Substitutions in an antibody Fv designed against elongation factor 1-beta

The target, elongation factor 1-beta from Methanocella arvoryzae: MADVVASIRVMPDSADRDLNELMDALKAAVPAGTKFQKFELKPIAFGLKAIMATVTVDDSEGGTEPVEEAWSKVPGVESVNVEATGRAF

The starting Fv: VH: EVQLVQSGAEVKKPGESLKISCKGSGYTSVHFFIGWVRQMPGKGLEWMGIIMISRSDTRYSPSFQGQVTISADKSITTAYLQWSSLKASDTAMYYCARLNLRNPKGGDHWGQGTLVTVSS VL: DIVMTQTPLSSPVTLGQPASISCRSSQSLDDGYPFNTIYWLQQRPGQPPRLLIYEVSKRASGVPDRFSGSGAGTDFTLKISRVEAEDVGVYYCMQLYQDPETFGGGTKVEIK

Predicted complex (target, then binder):
Amino acid sequence: MADVVASIRVMPDSADRDLNELMDALKAAVPAGTKFQKFELKPIAFGLKAIMATVTVDDSEGGTEPVEEAWSKVPGVESVNVEATGRAF
Amino acid sequence: EVQLVQSGAEVKKPGESLKISCKGSGYTSVHFFIGWVRQMPGKGLEWMGIIMISRSDTRYSPSFQGQVTISADKSITTAYLQWSSLKASDTAMYYCARLNLRNPKGGDHWGQGTLVTVSS
Amino acid sequence: DIVMTQTPLSSPVTLGQPASISCRSSQSLDDGYPFNTIYWLQQRPGQPPRLLIYEVSKRASGVPDRFSGSGAGTDFTLKISRVEAEDVGVYYCMQLYQDPETFGGGTKVEIK
């Protein structure tokens, strides 16, 4: 049982996207084997903000691939990128 | 290869209108910002404003709000910078730059520049 | 507004020697994430700006490894480990963290 903590950058498709609605949709799309921890917003440029997500995944269940796939299908998502991973105890 | 090709140099008189262009090519996505940057002679760089071509969403730096119009034509992946009435102080080099929404890197491609000269 | 102050204004350097350019922001750019929105551009004589460094320390595609960026908070540095003739130009730092987005005043690197 190897839990991995991942930091994931989710880019919205527009600076005008309602980020609260987008974050709610991302939470609802969290697949089995992924535990949502938190979102934080990071300004990137010109009003565009990244959604910085922290999740815990089971490495034996495909790691971050299931959540990356699920979140990339959410309307309003431009990209999903894993920025960092580390083991949890 | 991503390219941003700007329209040619302009020589104008005060009070004339002008519209310059920045045409993108070499990529398949229109989900990005194009920003306009002014460089006055012998001076540094300053952001004027940006546009998301896919949605025609425009935001201006405060100093340039109401001074210029930024617009786009999505069908040809082109952004525009327009003055209704040029002033001598508009004499500058104007650059366009692209910010990629998928992996923002802060102006990952730049146009060659358009020199605008406004003199009486 | 976040003011970006660059020093020196001019950096004459002997070929093959290092150059170091400082950029100081008027307020902290730290937000607790692994990257900041500070960027370095190069403008060679007669050419448009070119992205060198993004997110403090990441080299853009095609940028030689003699260019490195570092810093945190209010203090950021661009280093050129061995200056070559092609490195002549003006270097700008830029923040995209807070509206209005701002550039530093520029640092001219030249061969003496």
């Amino acid at each position: 049982m190897a839990d991995v903590v991942a930091s994931i950058r989710v880019m919205p498709d527009s600076a005008d996207r309602d980020l609260n609605e987008l974050m709610d949709a991302l939470k609802a799309a969290v697949p089995a084997g992924t535990k949502f921890q938190k979102f934080e917003l990071k300004p990137i440029a010109f009003g565009l903000k990244a959604i910085m997500a922290t999740v815990t995944v089971d490495d034996s269940e495909g790691g971050t691939e299931p959540v990356e796939e699920a979140w990339s299908k959410v309307p309003g998502v431009e990209s999903v990128n894993v920025e960092a991973t580390g083991r949890a105890f | 290869e991503v390219q941003l090709v700007q329209s040619g140099a302009e020589v104008k008189k005060p009070g004339e209108s002008l519209k310059i262009s920045c045409k993108g090519s070499g990529y398949t996505s229109v989900h990005f910002f194009i920003g306009w940057v002014r460089q006055m002679p012998g001076k540094g760089l300053e952001w004027m404003g940006i546009i998301m071509i896919s949605r025609s969403d425009t935001r201006y730096s405060p100093s340039f709000q109401g001074q210029v119009t930024i617009s786009a034509d999505k069908s040809i992946t082109t952004a525009y910078l327009q003055w209704s009435s040029l002033k001598a102080s508009d004499t500058a080099m104007y650059y366009c730059a692209r910010l990629n929404l998928r992996n923002p890197k802060g102006g990952d491609h730049w146009g060659q520049g358009t020199l605008v000269t406004v003199s009486s | 507004d976040i003011v970006m102050t660059q020093t020196p204004l001019s950096s004459p350097v002997t070929l093959g020697q290092p150059a170091s350019i400082s950029c100081r922001s008027s307020q902290s750019l730290d937000d607790g994430y692994p990257f900041n929105t500070i960027y370095w551009l190069q403008q060679r004589p007669g050419q448009p700006p070119r992205l060198l460094i993004y997110e403090v320390s990441k080299r853009a595609s095609g940028v030689p490894d003699r260019f490195s960026g570092s810093g945190a908070g209010t203090d950021f540095t661009l280093k050129i480990s061995r200056v070559e003739a092609e490195d002549v130009g003006v270097y700008y730092c830029m923040q995209l963290y807070q509206d209005p987005e701002t550039f530093g005043g520029g640092t001219k690197v030249e061969i003496k």

The site spans several target strands and two loops, one around Ser14 and one bearing Phe46. Target Phe46 lies between the antibody chains, against heavy-chain Trp47, Ile50, Arg59 and Leu99 and light-chain Leu96 and Glu101. CDR-H3 reaches target Leu48 and Glu78, while CDR-L1 covers target Glu40, Lys42 and Met52. Numbering is sequential along each chain.

All structures, and all gains, losses and ties in binding, are computed rather than measured. Each variant is built on and compared with the baseline, the best design up to that point.

Heavy-chain Arg55Thr and light-chain Tyr33Phe are assessed together, and the variant is predicted to bind slightly more strongly than the starting Fv. In CDR-H2, arginine pairs with target Asp13 but sits near target Arg17; threonine sheds both the attraction and the repulsion. In CDR-L1, phenylalanine gives up a hydrogen bond to target Glu40 but preserves the ring's packing. Neither substitution can be credited alone, and both enter the baseline.

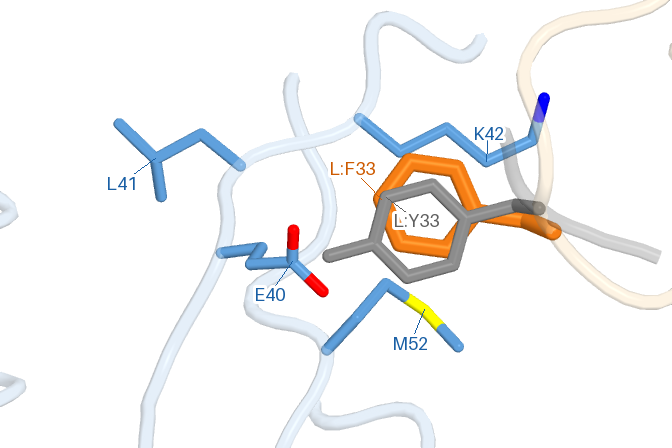
Light-chain Tyr33Phe, with the old side chain in gray, the new in orange, and target Glu40, Leu41, Lys42 and Met52 in blue. The close-ups each come from a single predicted structure, whose polar contacts are dashed; only those that persist from model to model count as bonds in the text.

The Fv with light-chain Tyr97Leu should bind about as avidly as the baseline. Either side chain at this CDR-L3 position only grazes target Pro43 and Ile44, so the ring probably contributes little. Tyrosine stays.

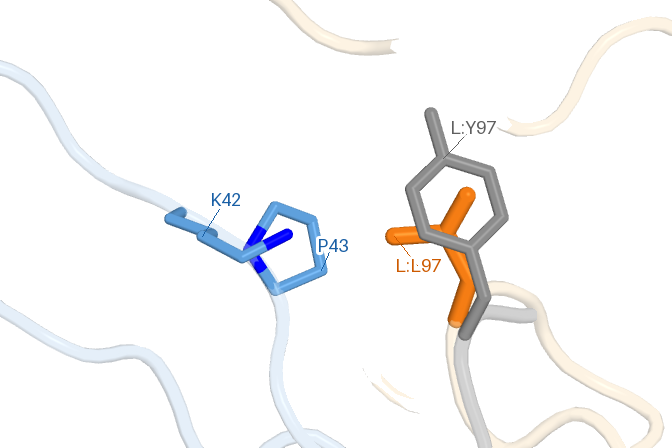
Light-chain Tyr97Leu beside target Lys42 and Pro43.

Light-chain Pro34Gly pushes predicted binding downward. This CDR-L1 proline makes only glancing contact with target Ser7 and Glu83, and the variant cannot be placed reliably on the target, so contacts offer no explanation. Glycine may loosen a loop that proline holds in shape. Proline is retained.

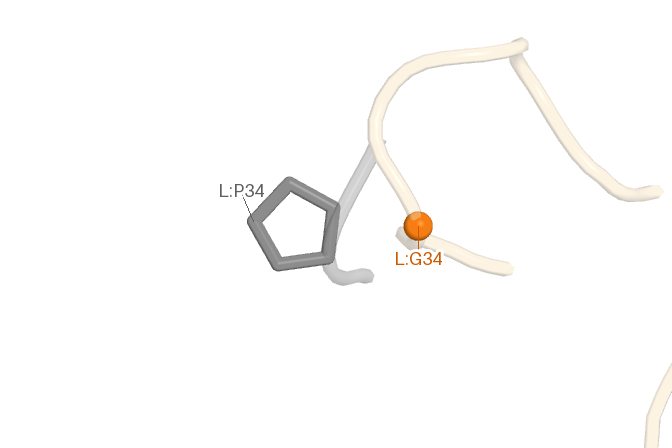
Light-chain Pro34Gly, with the old binder laid onto the new pose and no target residue near enough to draw.

For heavy-chain Arg102Met, the prediction is better binding. Both CDR-H3 residues touch target Glu78 and form a backbone hydrogen bond to target Ser79, but methionine also lies against target Asp13, Ser14 and Leu48. A flexible, uncharged side chain seems to fit well between loop and strands. Heavy-chain Lys105 also gains a hydrogen bond to target Asn81. The variant becomes the baseline.

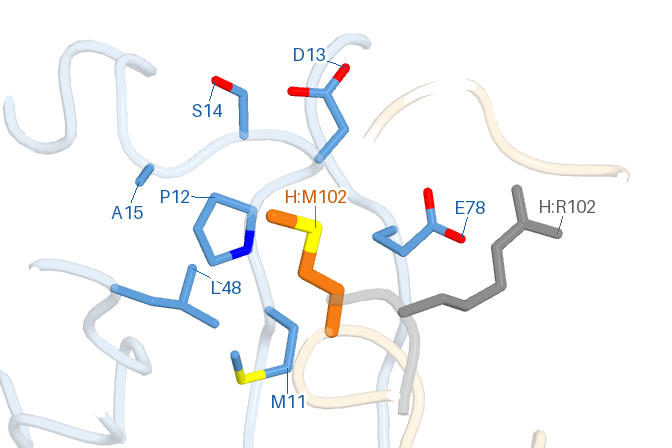
Heavy-chain Arg102Met among target Asp13, Ser14, Leu48 and Glu78, with the old binder laid onto the new pose.

When light-chain Phe33Trp is assessed, modelled binding is weaker than the baseline's. Tryptophan meets the same target residues, Glu40, Lys42 and Met52, but neighboring light-chain Pro34 loses the packing it has by now acquired against target Glu83 and Ala84. The larger ring may shift the loop, and it is not adopted.

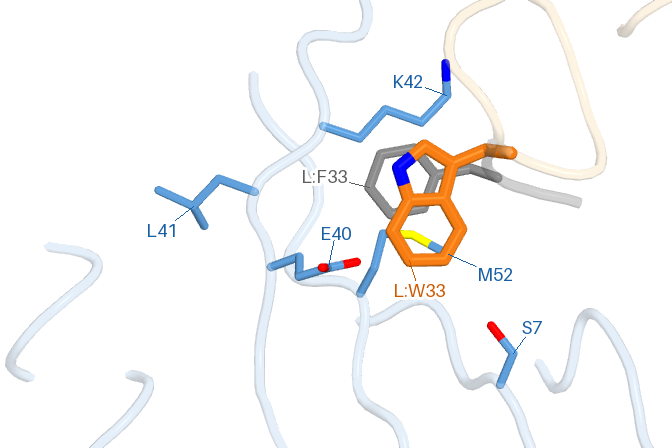
Light-chain Phe33Trp with target Ser7, Glu40, Lys42 and Met52.

With heavy-chain Met102Lys and light-chain Phe35Trp, the Fv is expected to bind less avidly. Lysine keeps the backbone bond to target Ser79 but loses methionine's contacts with target Asp13, Ser14, Leu48 and Glu78. In CDR-L1, tryptophan adds a backbone hydrogen bond to target Lys42 but leaves target Met52 and Glu83. Either loss of packing could be responsible, and the baseline stands.

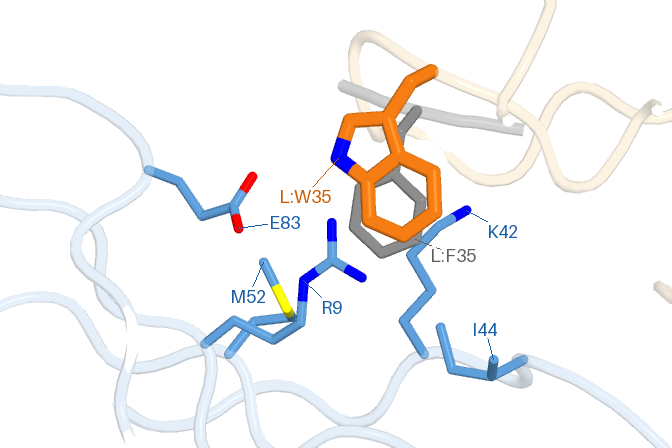
Light-chain Phe35Trp with target Arg9, Lys42, Ile44, Met52 and Glu83, the old binder laid onto the new pose.

Light-chain Asp99Glu and Glu101Val together move computed binding upward. At position 99 of CDR-L3, glutamate reaches target Phe46, whereas aspartate has no lasting contact. At position 101, valine touches that ring just as glutamate does, but gives it a nonpolar neighbor, which plausibly lowers the cost of shedding water. This variant alone cannot separate the effects, and both substitutions are carried forward.

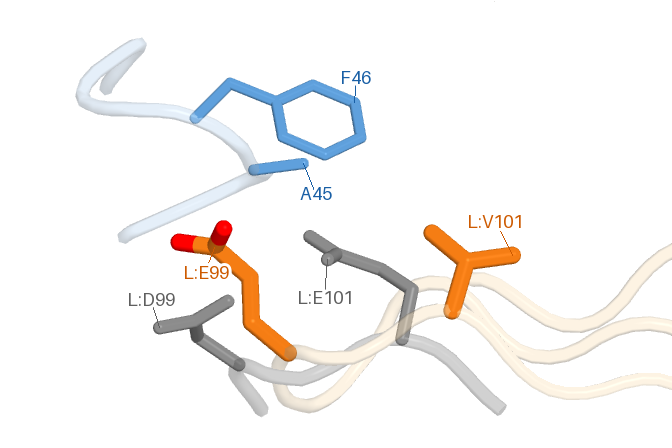
Light-chain Glu101Val and Asp99Glu near target Ala45 and Phe46.

For heavy-chain Met102Ile, the call is worse predicted binding. Isoleucine holds target Asp13, Leu48 and Glu78 but misses Ser14, and the flanking heavy-chain Leu101 and Asn103 lose contact with target Leu48 and Ser79, respectively. Hydrophobicity alone appears insufficient, perhaps because branching near the backbone disturbs the fit. Methionine stays.

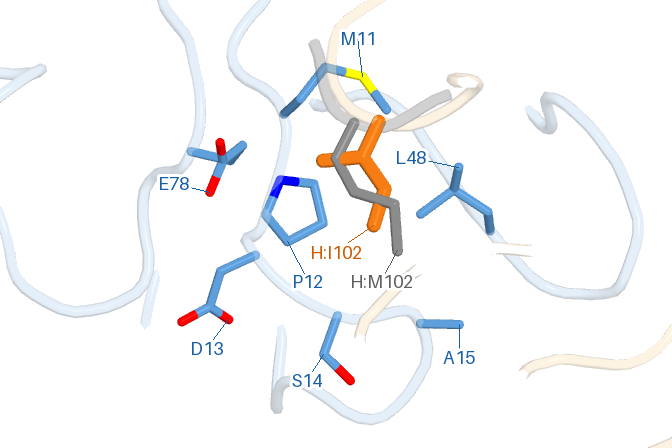
Heavy-chain Met102Ile among target Asp13, Ser14, Leu48 and Glu78.

The light-chain Pro34Ile variant is predicted to bind far less strongly than the baseline. Proline here rests against target Met52, Glu83 and Ala84, while isoleucine merely brushes Glu83, and light-chain Phe33 loses target Glu40. Proline's compact ring and restricted backbone probably help seat this stretch of CDR-L1. The substitution is dropped.

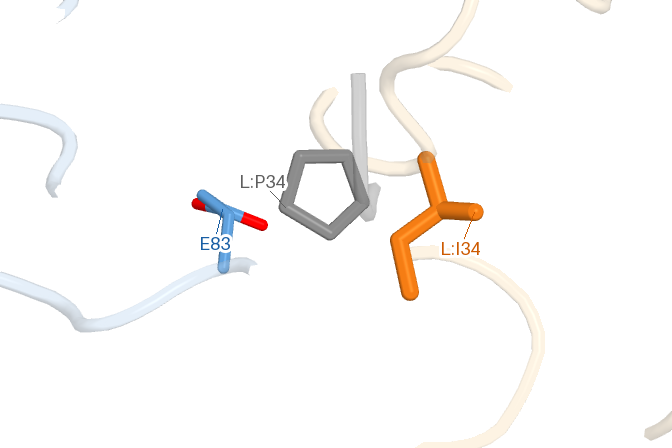
Light-chain Pro34Ile near target Glu83, with the old binder laid onto the new pose.

The Fv with heavy-chain Met52Tyr is expected to bind slightly more avidly. In CDR-H2, methionine touches target Ser14, whereas tyrosine lies against target Ala15 and hydrogen-bonds to its backbone. Heavy-chain Phe33 and Met102 also gain contact with that alanine. A ring with a polar tip seems suited to this loop, and tyrosine joins the baseline.

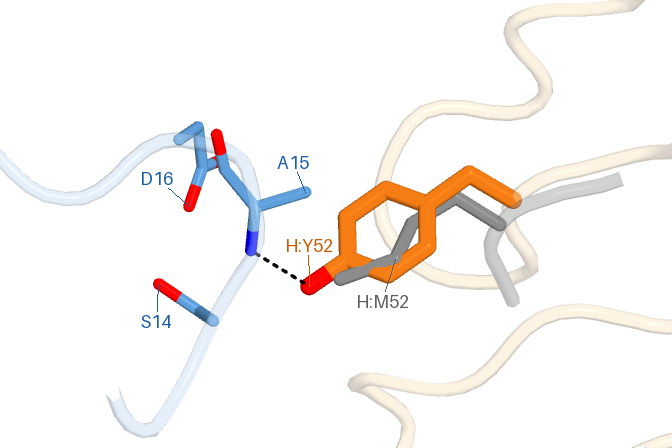
Heavy-chain Met52Tyr beside target Ser14, Ala15 and Asp16.

Heavy-chain Arg59Gln leaves modelled binding essentially unmoved. Both CDR-H2 side chains touch target Phe46, suggesting that the positive charge is dispensable. Other contacts with that ring are exchanged, with gains and losses that may cancel. Arginine remains.

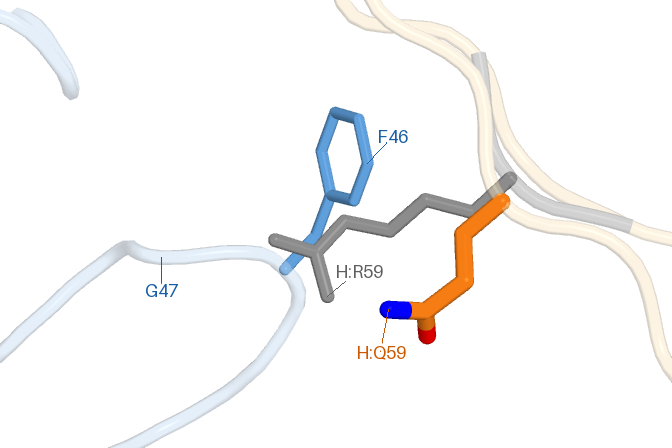
Heavy-chain Arg59Gln beside target Phe46 and Gly47.

For heavy-chain Leu101Ile, the prediction is worse binding. Both isomers contact target Phe46 and Leu48 from CDR-H3, so their own contacts do not explain the result. The changed branching may unsettle neighbors, since heavy-chain Phe33 loses target Ala15 and light-chain Leu96 trades target Phe46 for Ala45. Leucine is kept.

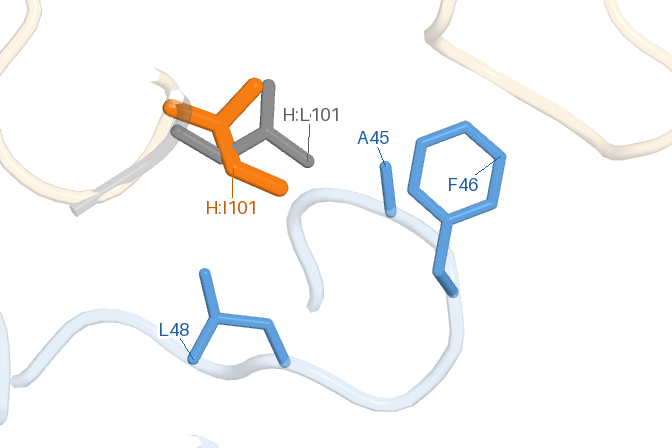
Heavy-chain Leu101Ile with target Ala45, Phe46 and Leu48.

When light-chain Asn36Ile is assessed, computed binding is slightly stronger than the baseline's. Neither CDR-L1 residue touches the target consistently, and no other contact changes, so the interface does not account for the gain. An effect within the antibody is possible. Isoleucine is carried forward.

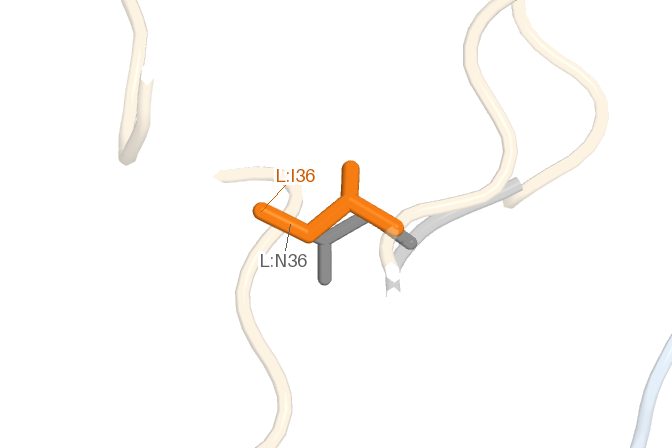
Light-chain Asn36Ile, with no target residue near enough to draw.

With heavy-chain Met102His and light-chain Pro34Gln, the Fv is expected to bind less avidly. Histidine adds a hydrogen bond to the backbone of target Pro12 but loses target Ala15; glutamine adds one to target Ser7 but loses target Met52. The new polar bonds apparently do not make up for what methionine and proline provide, though the loss cannot be assigned to one site. Neither substitution is kept.

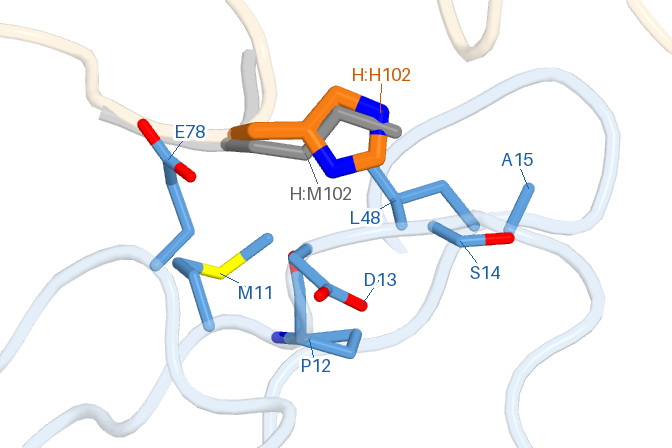
Heavy-chain Met102His among target Pro12, Ser14, Ala15, Leu48 and Glu78.

Light-chain Glu99Asp moves predicted binding neither up nor down to any clear degree. Restoring aspartate removes this position's contact with target Phe46, and other contacts around the ring rearrange. The tie suggests that light-chain Glu101Val supplies most of the earlier paired gain, although the background has since changed. Glutamate stays.

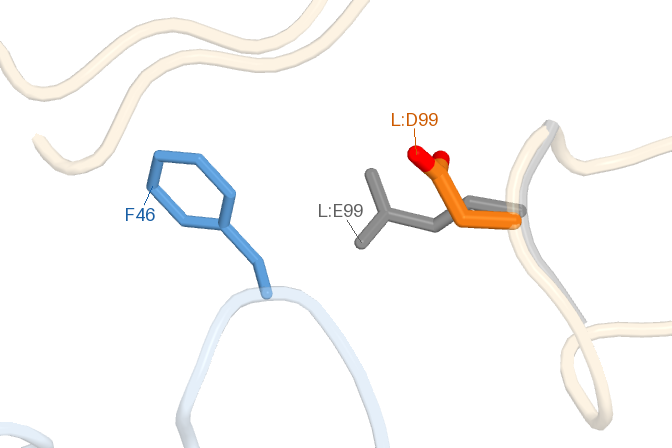
Light-chain Glu99Asp near target Phe46.

The best design combines heavy-chain Met52Tyr, Arg55Thr and Arg102Met with light-chain Tyr33Phe, Asn36Ile, Asp99Glu and Glu101Val. It is predicted to bind far better than the starting Fv, and its interface is modelled with confidence.

Its sequence: VH: EVQLVQSGAEVKKPGESLKISCKGSGYTSVHFFIGWVRQMPGKGLEWMGIIYISTSDTRYSPSFQGQVTISADKSITTAYLQWSSLKASDTAMYYCARLNLMNPKGGDHWGQGTLVTVSS VL: DIVMTQTPLSSPVTLGQPASISCRSSQSLDDGFPFITIYWLQQRPGQPPRLLIYEVSKRASGVPDRFSGSGAGTDFTLKISRVEAEDVGVYYCMQLYQEPVTFGGGTKVEIK

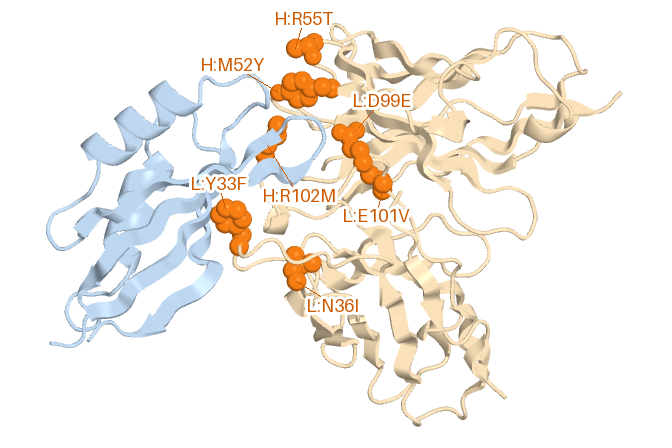
The final complex, with the target in pale blue, the Fv in pale orange, and side chains that differ from the start as orange spheres.

Around target Phe46, the predictions favor a largely nonpolar enclosure, formed by heavy-chain Phe33, Trp47, Ile50 and Leu101 with light-chain Leu96 and Val101. Heavy-chain position 59 and light-chain positions 97 and 99 tolerate the alternatives tried. At the target's Ser14 and Ala15 loop, the preference is for unbranched, uncharged methionine at heavy-chain 102 and, more mildly, a hydrogen-bonding tyrosine at heavy-chain 52.

Across the strands near target Lys42 and Met52, the predictions favor light-chain Phe33, Pro34 and Phe35, with every variant lacking the proline faring worse. Salt bridges accompany this patch in the model, from light-chain Asp31, Glu55 and Lys58 to target Lys42, Arg9 and Glu83, respectively, though no variant tests them. The predictions argue against replacing the proline, enlarging light-chain Phe33 and possibly Phe35 to tryptophan, placing isoleucine at heavy-chain 101 or 102, and trading close nonpolar packing for added hydrogen bonds.